# Mutations in a minibinder designed against CsoR

The target is the copper-sensing transcriptional repressor CsoR.

Target sequence: MPTQKEKTLVNFKKAQGLILKIIEMTKNNEYCVDIMQQNLAVIGLLKSAHQMLMEGHLNSCFKKAMKTKNEKRKQEMIKEILEVTKLFNK

Starting binder sequence: DPELERQGDALEAAVDDFVAAASAALDSIEDMSPDELFDPSKPAEGGPMAKPFRGLSPEQRALFDDMEAAQDRLVEVMQEYLALLQEKERARQ

Structure prediction before any mutation:
Amino acid sequence: MPTQKEKTLVNFKKAQGLILKIIEMTKNNEYCVDIMQQNLAVIGLLKSAHQMLMEGHLNSCFKKAMKTKNEKRKQEMIKEILEVTKLFNK
Amino acid sequence: DPELERQGDALEAAVDDFVAAASAALDSIEDMSPDELFDPSKPAEGGPMAKPFRGLSPEQRALFDDMEAAQDRLVEVMQEYLALLQEKERARQ
């Protein structure tokens, strides 16, 4: 069974391979809409990797912090998550 | 503090819900290649997270929609808990 980190890396590597394909399509002057569709696929893969990182963080470091009495740290972690999620959702 | 305790329990539940929904959605596409995920012969359907993946089954799209909904609820609960922490901090001056 792959670890959460291994699964996340697979998604990044899928995106990397697709970017290399997009670069070749661009060099070859392929139809722009076809390139745009491949670019949308990359965005989807990166969004999936983002959610994998969020899942792992919430299920580990965040859960541990929330069980402590360090209220300052809890506020910091919550603000971090809210900020990155706001940026993620446009 | 009973108020913080109740809201903390709600936050923990929202986190658990998101983790479960994210695990289900992301595991459902784990073995799919980019060509399978982005099949141009298939419709772009579902919510913002599912829509870029043109190769998802209706079941997989529903999982992604569930993950998105769980994330929205988690954000709401986090905002409420943060506001409560800040309120309690101010009351301690």

All structures and binding effects described here are inferred by computation, not measured.

## V75G

The predicted binding outlook for V75G is negative relative to the starting design, which remains the parent. In the binder's second helix, V75 rests against target L82, which glycine hardly reaches. Binder M49 also shifts, leaving target F88 for contact with I43 and a backbone hydrogen bond to K47. Removing the side chain probably costs hydrophobic packing, and glycine may also loosen the helix.

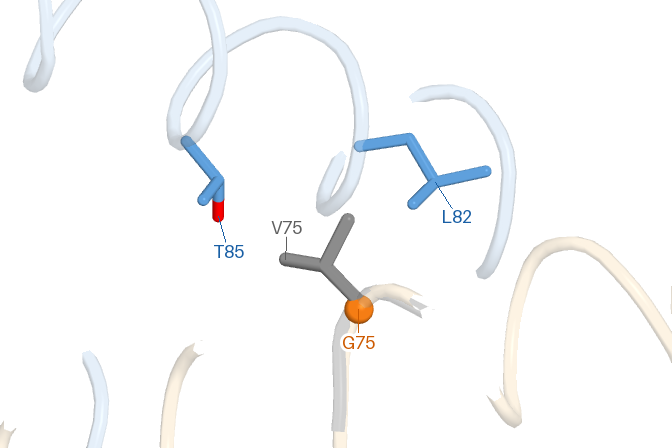
V75G is shown with the old side chain in gray, the new residue in orange, and target L82 and T85 in blue. These views use one predicted model apiece and draw its polar contacts as dashes; a bond that most other predictions lack is treated as absent in the text.

## E30R

The computed outcome of E30R for target engagement is essentially no change, so the parent stays. E30, in the binder's first helix, only brushes target P2, K7 and K14. Arginine lies against P2 and forms a backbone hydrogen bond to K14, but brings its positive charge near K7. Repulsion may cancel the benefit of the new contacts.

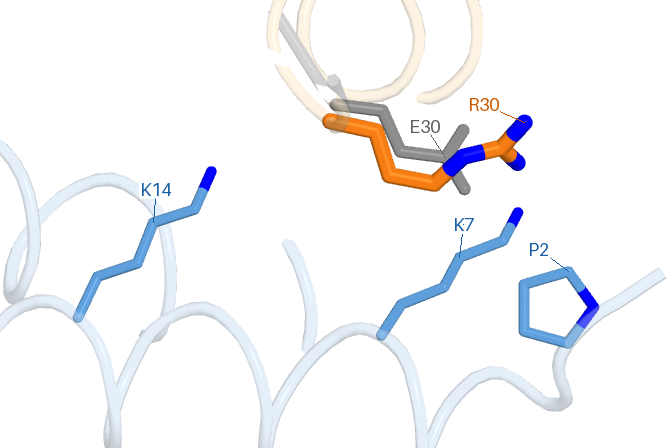
E30R is shown with target P2, K7 and K14.

## L26F

Versus the parent, L26F is predicted to bind worse and is dropped. Both side chains sit against target S48, Q51 and M52 from the first helix, but in the mutant, binder M67 loses contact with target Q51. The larger, rigid ring may disturb neighboring packing without finding new partners.

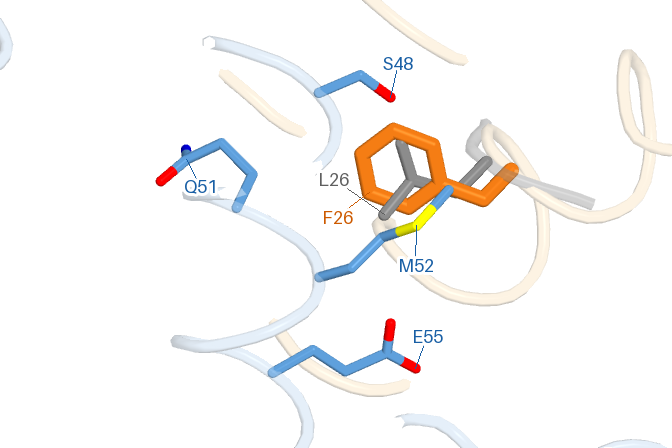
L26F is shown with target S48, Q51, M52 and E55.

## R54Q

R54Q makes no appreciable difference to modelled binding and is not retained. In the binder's loop, R54 only grazes target Q37, and glutamine has no persistent target partner. The arginine's charge and reach appear to contribute little here.

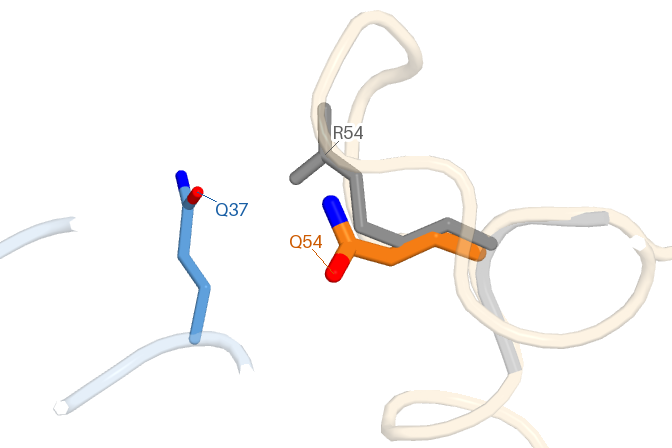
R54Q is shown with target Q37.

## V15I

All told, the V15I mutant is expected to bind much like the parent, which stays. Isoleucine keeps this first-helix position against target L58, F62 and K63, while binder Y81 loses contact with target M66. This largely nonpolar patch seems to accept either β-branched side chain, with no net reward for the extra carbon.

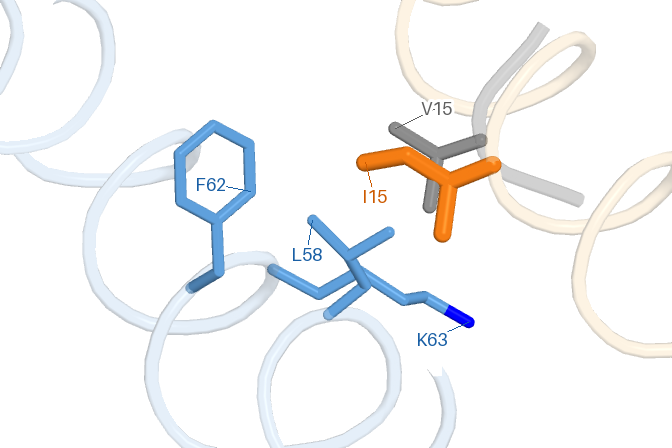
V15I is shown with target L58, F62 and K63.

## F64M

Computed against the parent, F64M is about flat for binding and is set aside. F64, in the second helix, has only marginal contact with target S48, and methionine makes no lasting contact. Exchanging the ring for a flexible hydrophobic chain probably matters little because so little of the interface is involved.

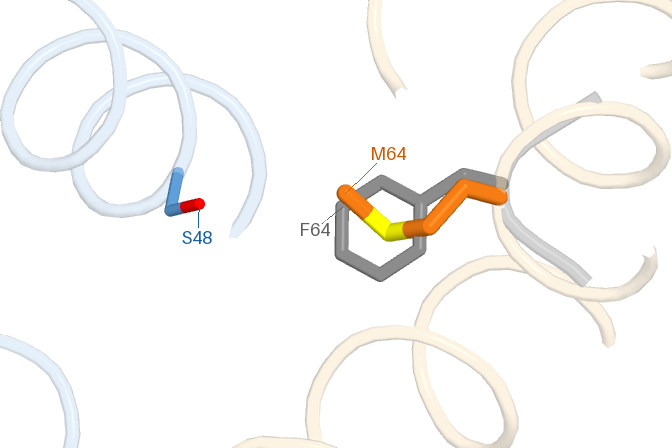
F64M is shown with target S48.

## M78W

The predicted binding outlook for M78W is strongly negative, and the mutation is rejected. From the second helix, M78 nestles among target F62, I78, I81 and L82. The mutant cannot be placed reliably on the target, so its contacts are unknown. A plausible explanation is that flexible methionine conforms to this hydrophobic pocket, whereas the bulky indole does not fit.

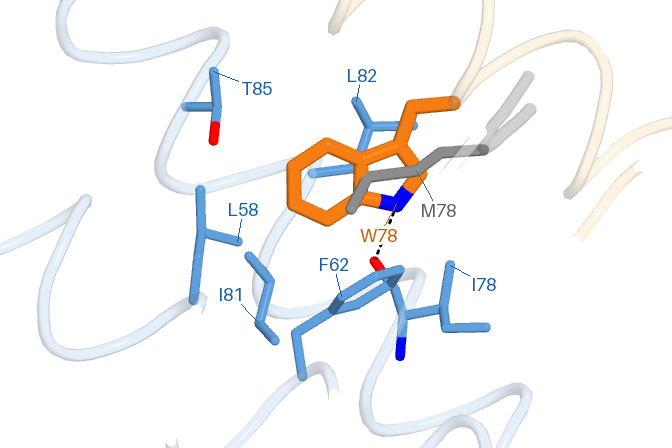
M78W is shown with target L58, F62, I78, I81, L82 and T85.

## Q79A

For target engagement, the modelled outcome of Q79A is little change, and the parent stands. Binder Q79 leans on target L82 from the second helix, and alanine keeps only a trace of that contact. A polar side chain against leucine may contribute little, or alanine's preference for helices may offset the loss.

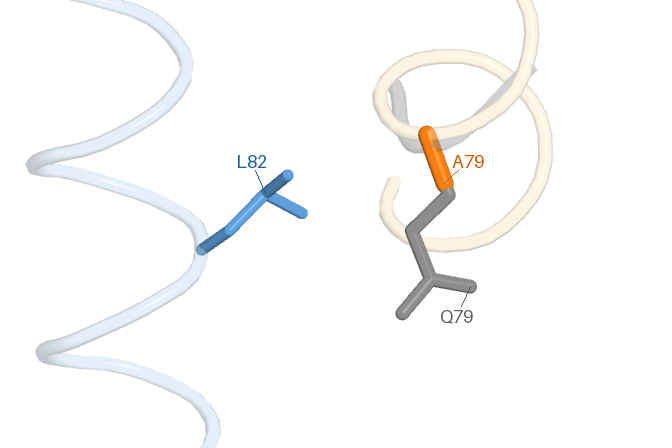
Q79A is shown with target L82.

## F64N

Versus the parent, F64N is predicted to bind about equally well and is not adopted. Like methionine, asparagine gives up the faint contact with target S48 and finds no stable replacement. Tolerance of both a hydrophobic and a small polar substitute suggests that binder position 64 has little role in recognition.

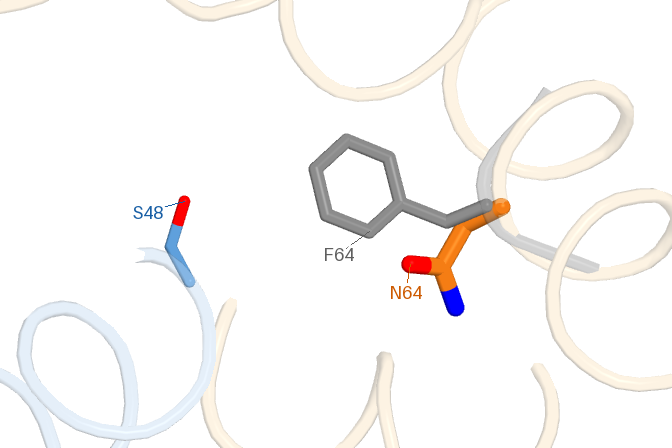
F64N is shown with target S48.

## F38Y

F38Y makes computed binding essentially no different, leaving the parent in place. This loop position keeps its contact with target A41 and adds Q37, while binder D35 gains a salt bridge to target K21. The hydroxyl seems compatible with the nearby polar surface, but the contacts do not explain why these additions bring no benefit.

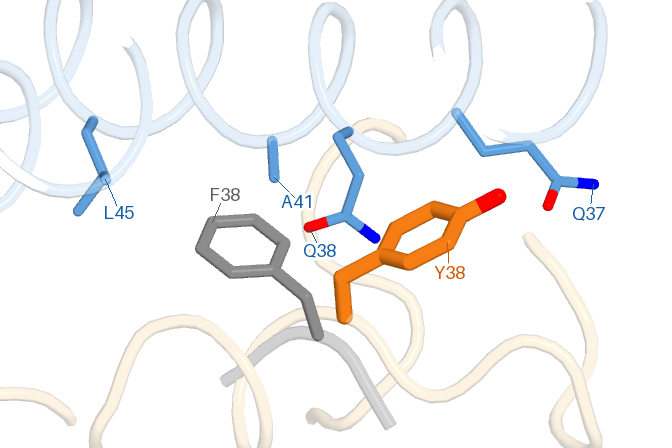
F38Y is shown with target Q37, Q38, A41 and L45.

## E30L

All told, the E30L mutant is predicted to bind more strongly and becomes the parent. Where glutamate only skimmed target P2, K7 and K14, leucine settles against K7 and V10 and makes a backbone hydrogen bond to K14. Arginine also made that bond without improving the design. The gain therefore probably reflects nonpolar packing against the target's valine and the aliphatic stem of its K7, free of charge repulsion.

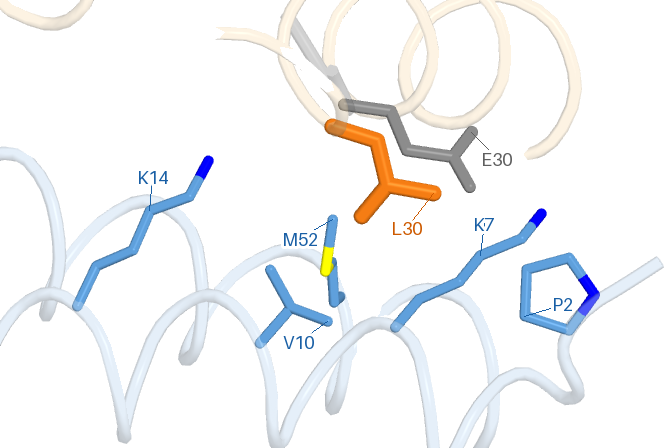
E30L is shown with target P2, K7, V10, K14 and M52.

## P52L

Computed against the E30L parent, P52L is positive for binding, making E30L/P52L the new parent. Both proline and leucine cover target G44 from the binder's loop. Elsewhere, binder M49 trades target F88 for S48, binder V75 gains contact with target L82 relative to the E30L parent, and binder F18 loses target E55.

Glycine leaves the target's helical backbone exposed, and leucine may cover this surface more fully. Removing proline could also let the loop settle differently, and the contacts do not distinguish these explanations.

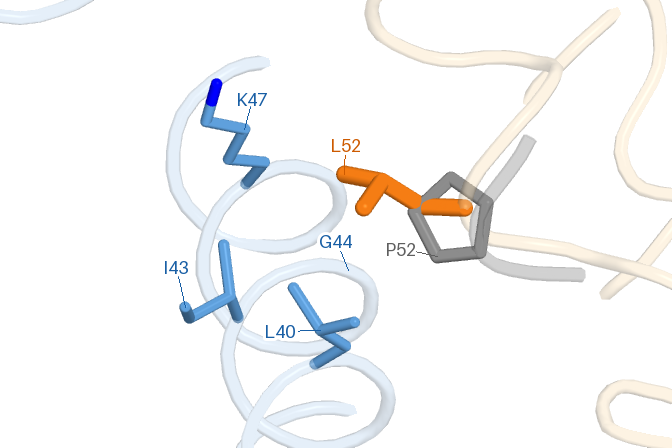
P52L is shown with target L40, I43, G44 and K47.

## M78L

The predicted binding outlook for M78L is roughly neutral, so methionine is kept. Leucine occupies the same pocket of target F62, I78, I81 and L82. Binder F18 regains target E55, while binder L11, V75 and L85 lose target M66, L82 and E71, respectively. Taken with M78W, this suggests that the pocket accepts medium-sized hydrophobic side chains and does not need sulfur.

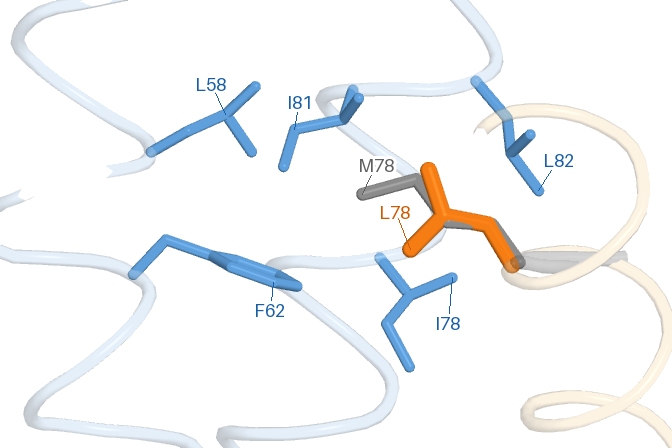
M78L is shown with target L58, F62, I78, I81 and L82.

## D17A

The expected outcome of D17A for target engagement is no real change, and it is not carried forward. Neither residue at this first-helix position makes sustained contact with the target, which probably explains why the charge is dispensable.

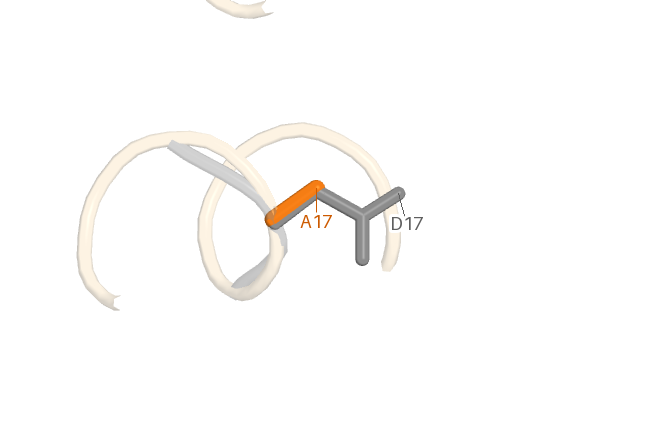
D17A is shown with no target residue near enough to be drawn.

## L26Y

Versus the parent, L26Y is modelled to bind worse and is discarded. Tyrosine keeps leucine's partners, target S48, Q51 and M52, but surrounding contacts shift. Binder L30 exchanges target V10 for P2, and binder M49 and F53 lose target S48 and G44, respectively. New contacts from binder F18 to target E55 and binder P34 to target K14 apparently do not compensate. As with L26F, an aromatic ring seems to unsettle its neighbors.

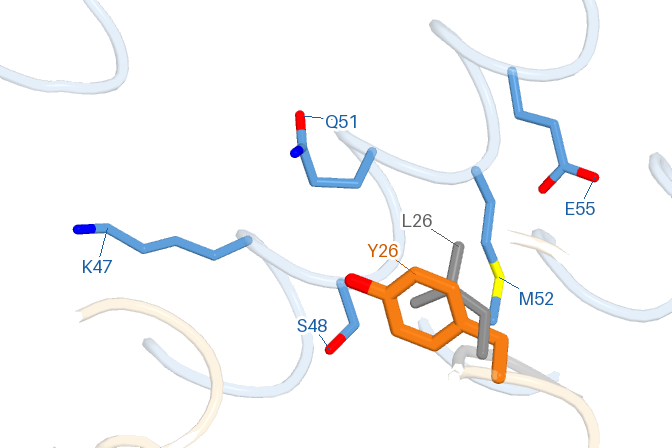
L26Y is shown with target K47, S48, Q51, M52 and E55.

## F38E

F38E makes predicted binding scarcely different, and the parent is retained. Here phenylalanine meets target A41 and L45, whereas glutamate lies against the polar Q37 and Q38. Binder I29 gains a backbone hydrogen bond to target K14, binder P34 meets target L18, and binder D35 forms a salt bridge with target K21. Meanwhile, binder M49 loses target S48, and binder L85 and R92 lose their packing and salt bridge with target E71. These exchanges may balance, suggesting an adaptable loop.

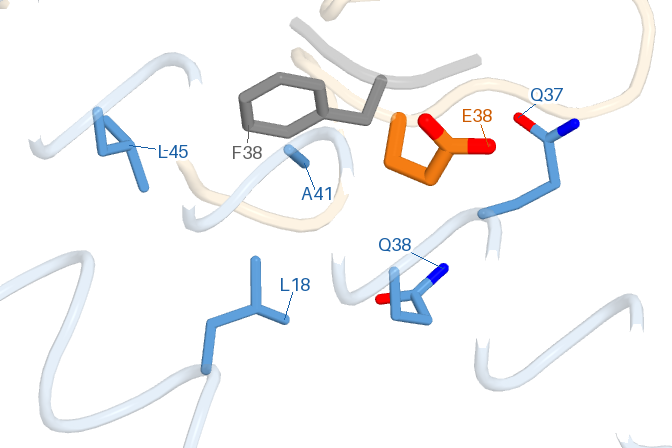
F38E is shown with target L18, Q37, Q38, A41 and L45.

## L82H

All told, the L82H mutant is expected to bind about as well as the parent and is not kept. At this position in the binder's second helix, histidine retains target Q75 and I78 but releases K79. Binder R54 gains a hydrogen bond to target Q37, while binder V15, V75 and R92 lose their links to target K63, L82 and E71, respectively. The partly polar surroundings may explain why histidine is tolerated.

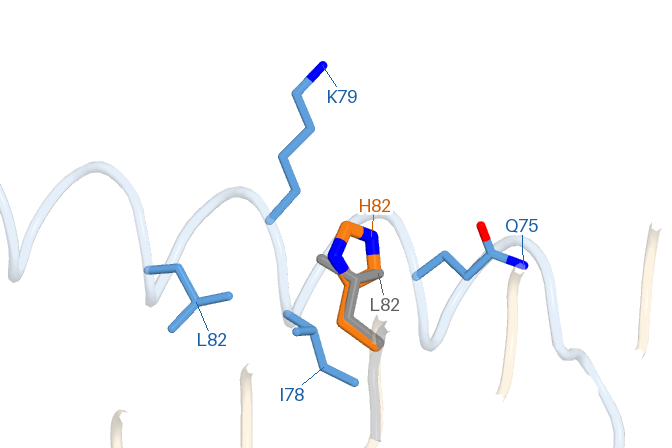
Binder L82H is shown with target Q75, I78, K79 and L82.

## E30L/P52L

The best design overall is E30L/P52L, which has a confidently modelled interface and is predicted to bind far better than the starting design.

Final binder sequence: DPELERQGDALEAAVDDFVAAASAALDSILDMSPDELFDPSKPAEGGPMAKLFRGLSPEQRALFDDMEAAQDRLVEVMQEYLALLQEKERARQ

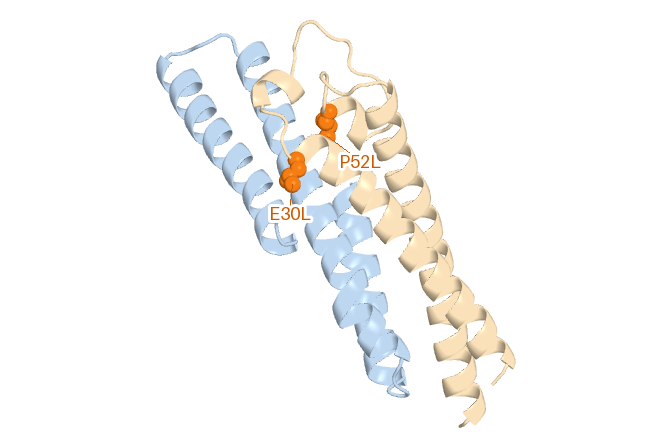
The final complex is shown with the target in pale blue, the binder in pale orange, and the E30L/P52L side chains as orange spheres.

## What the predictions favor

The predictions favor medium-sized hydrophobic side chains on two binder helices and the intervening loop. Binder position 78 suits methionine or leucine in the pocket of target F62, I78, I81 and L82, supported by valine at binder position 75. On the first helix, position 15 takes valine or isoleucine, position 26 prefers leucine to the aromatics tried, and position 30 favors leucine against target K7 and V10. In the loop, leucine is preferred to proline at position 52, over target G44.

Salt bridges from binder D16, D27 and R92 to target K63, K7 and E71, respectively, accompany this packing, as do hydrogen bonds from binder Q71 and E89 to target Q51 and Q75. None of these binder residues is tested directly. Binder positions 17, 38, 54, 64, 79 and 82 tolerate the substitutions tried without clear gain. The predictions argue against tryptophan at binder position 78, phenylalanine or tyrosine at 26, and glycine at 75.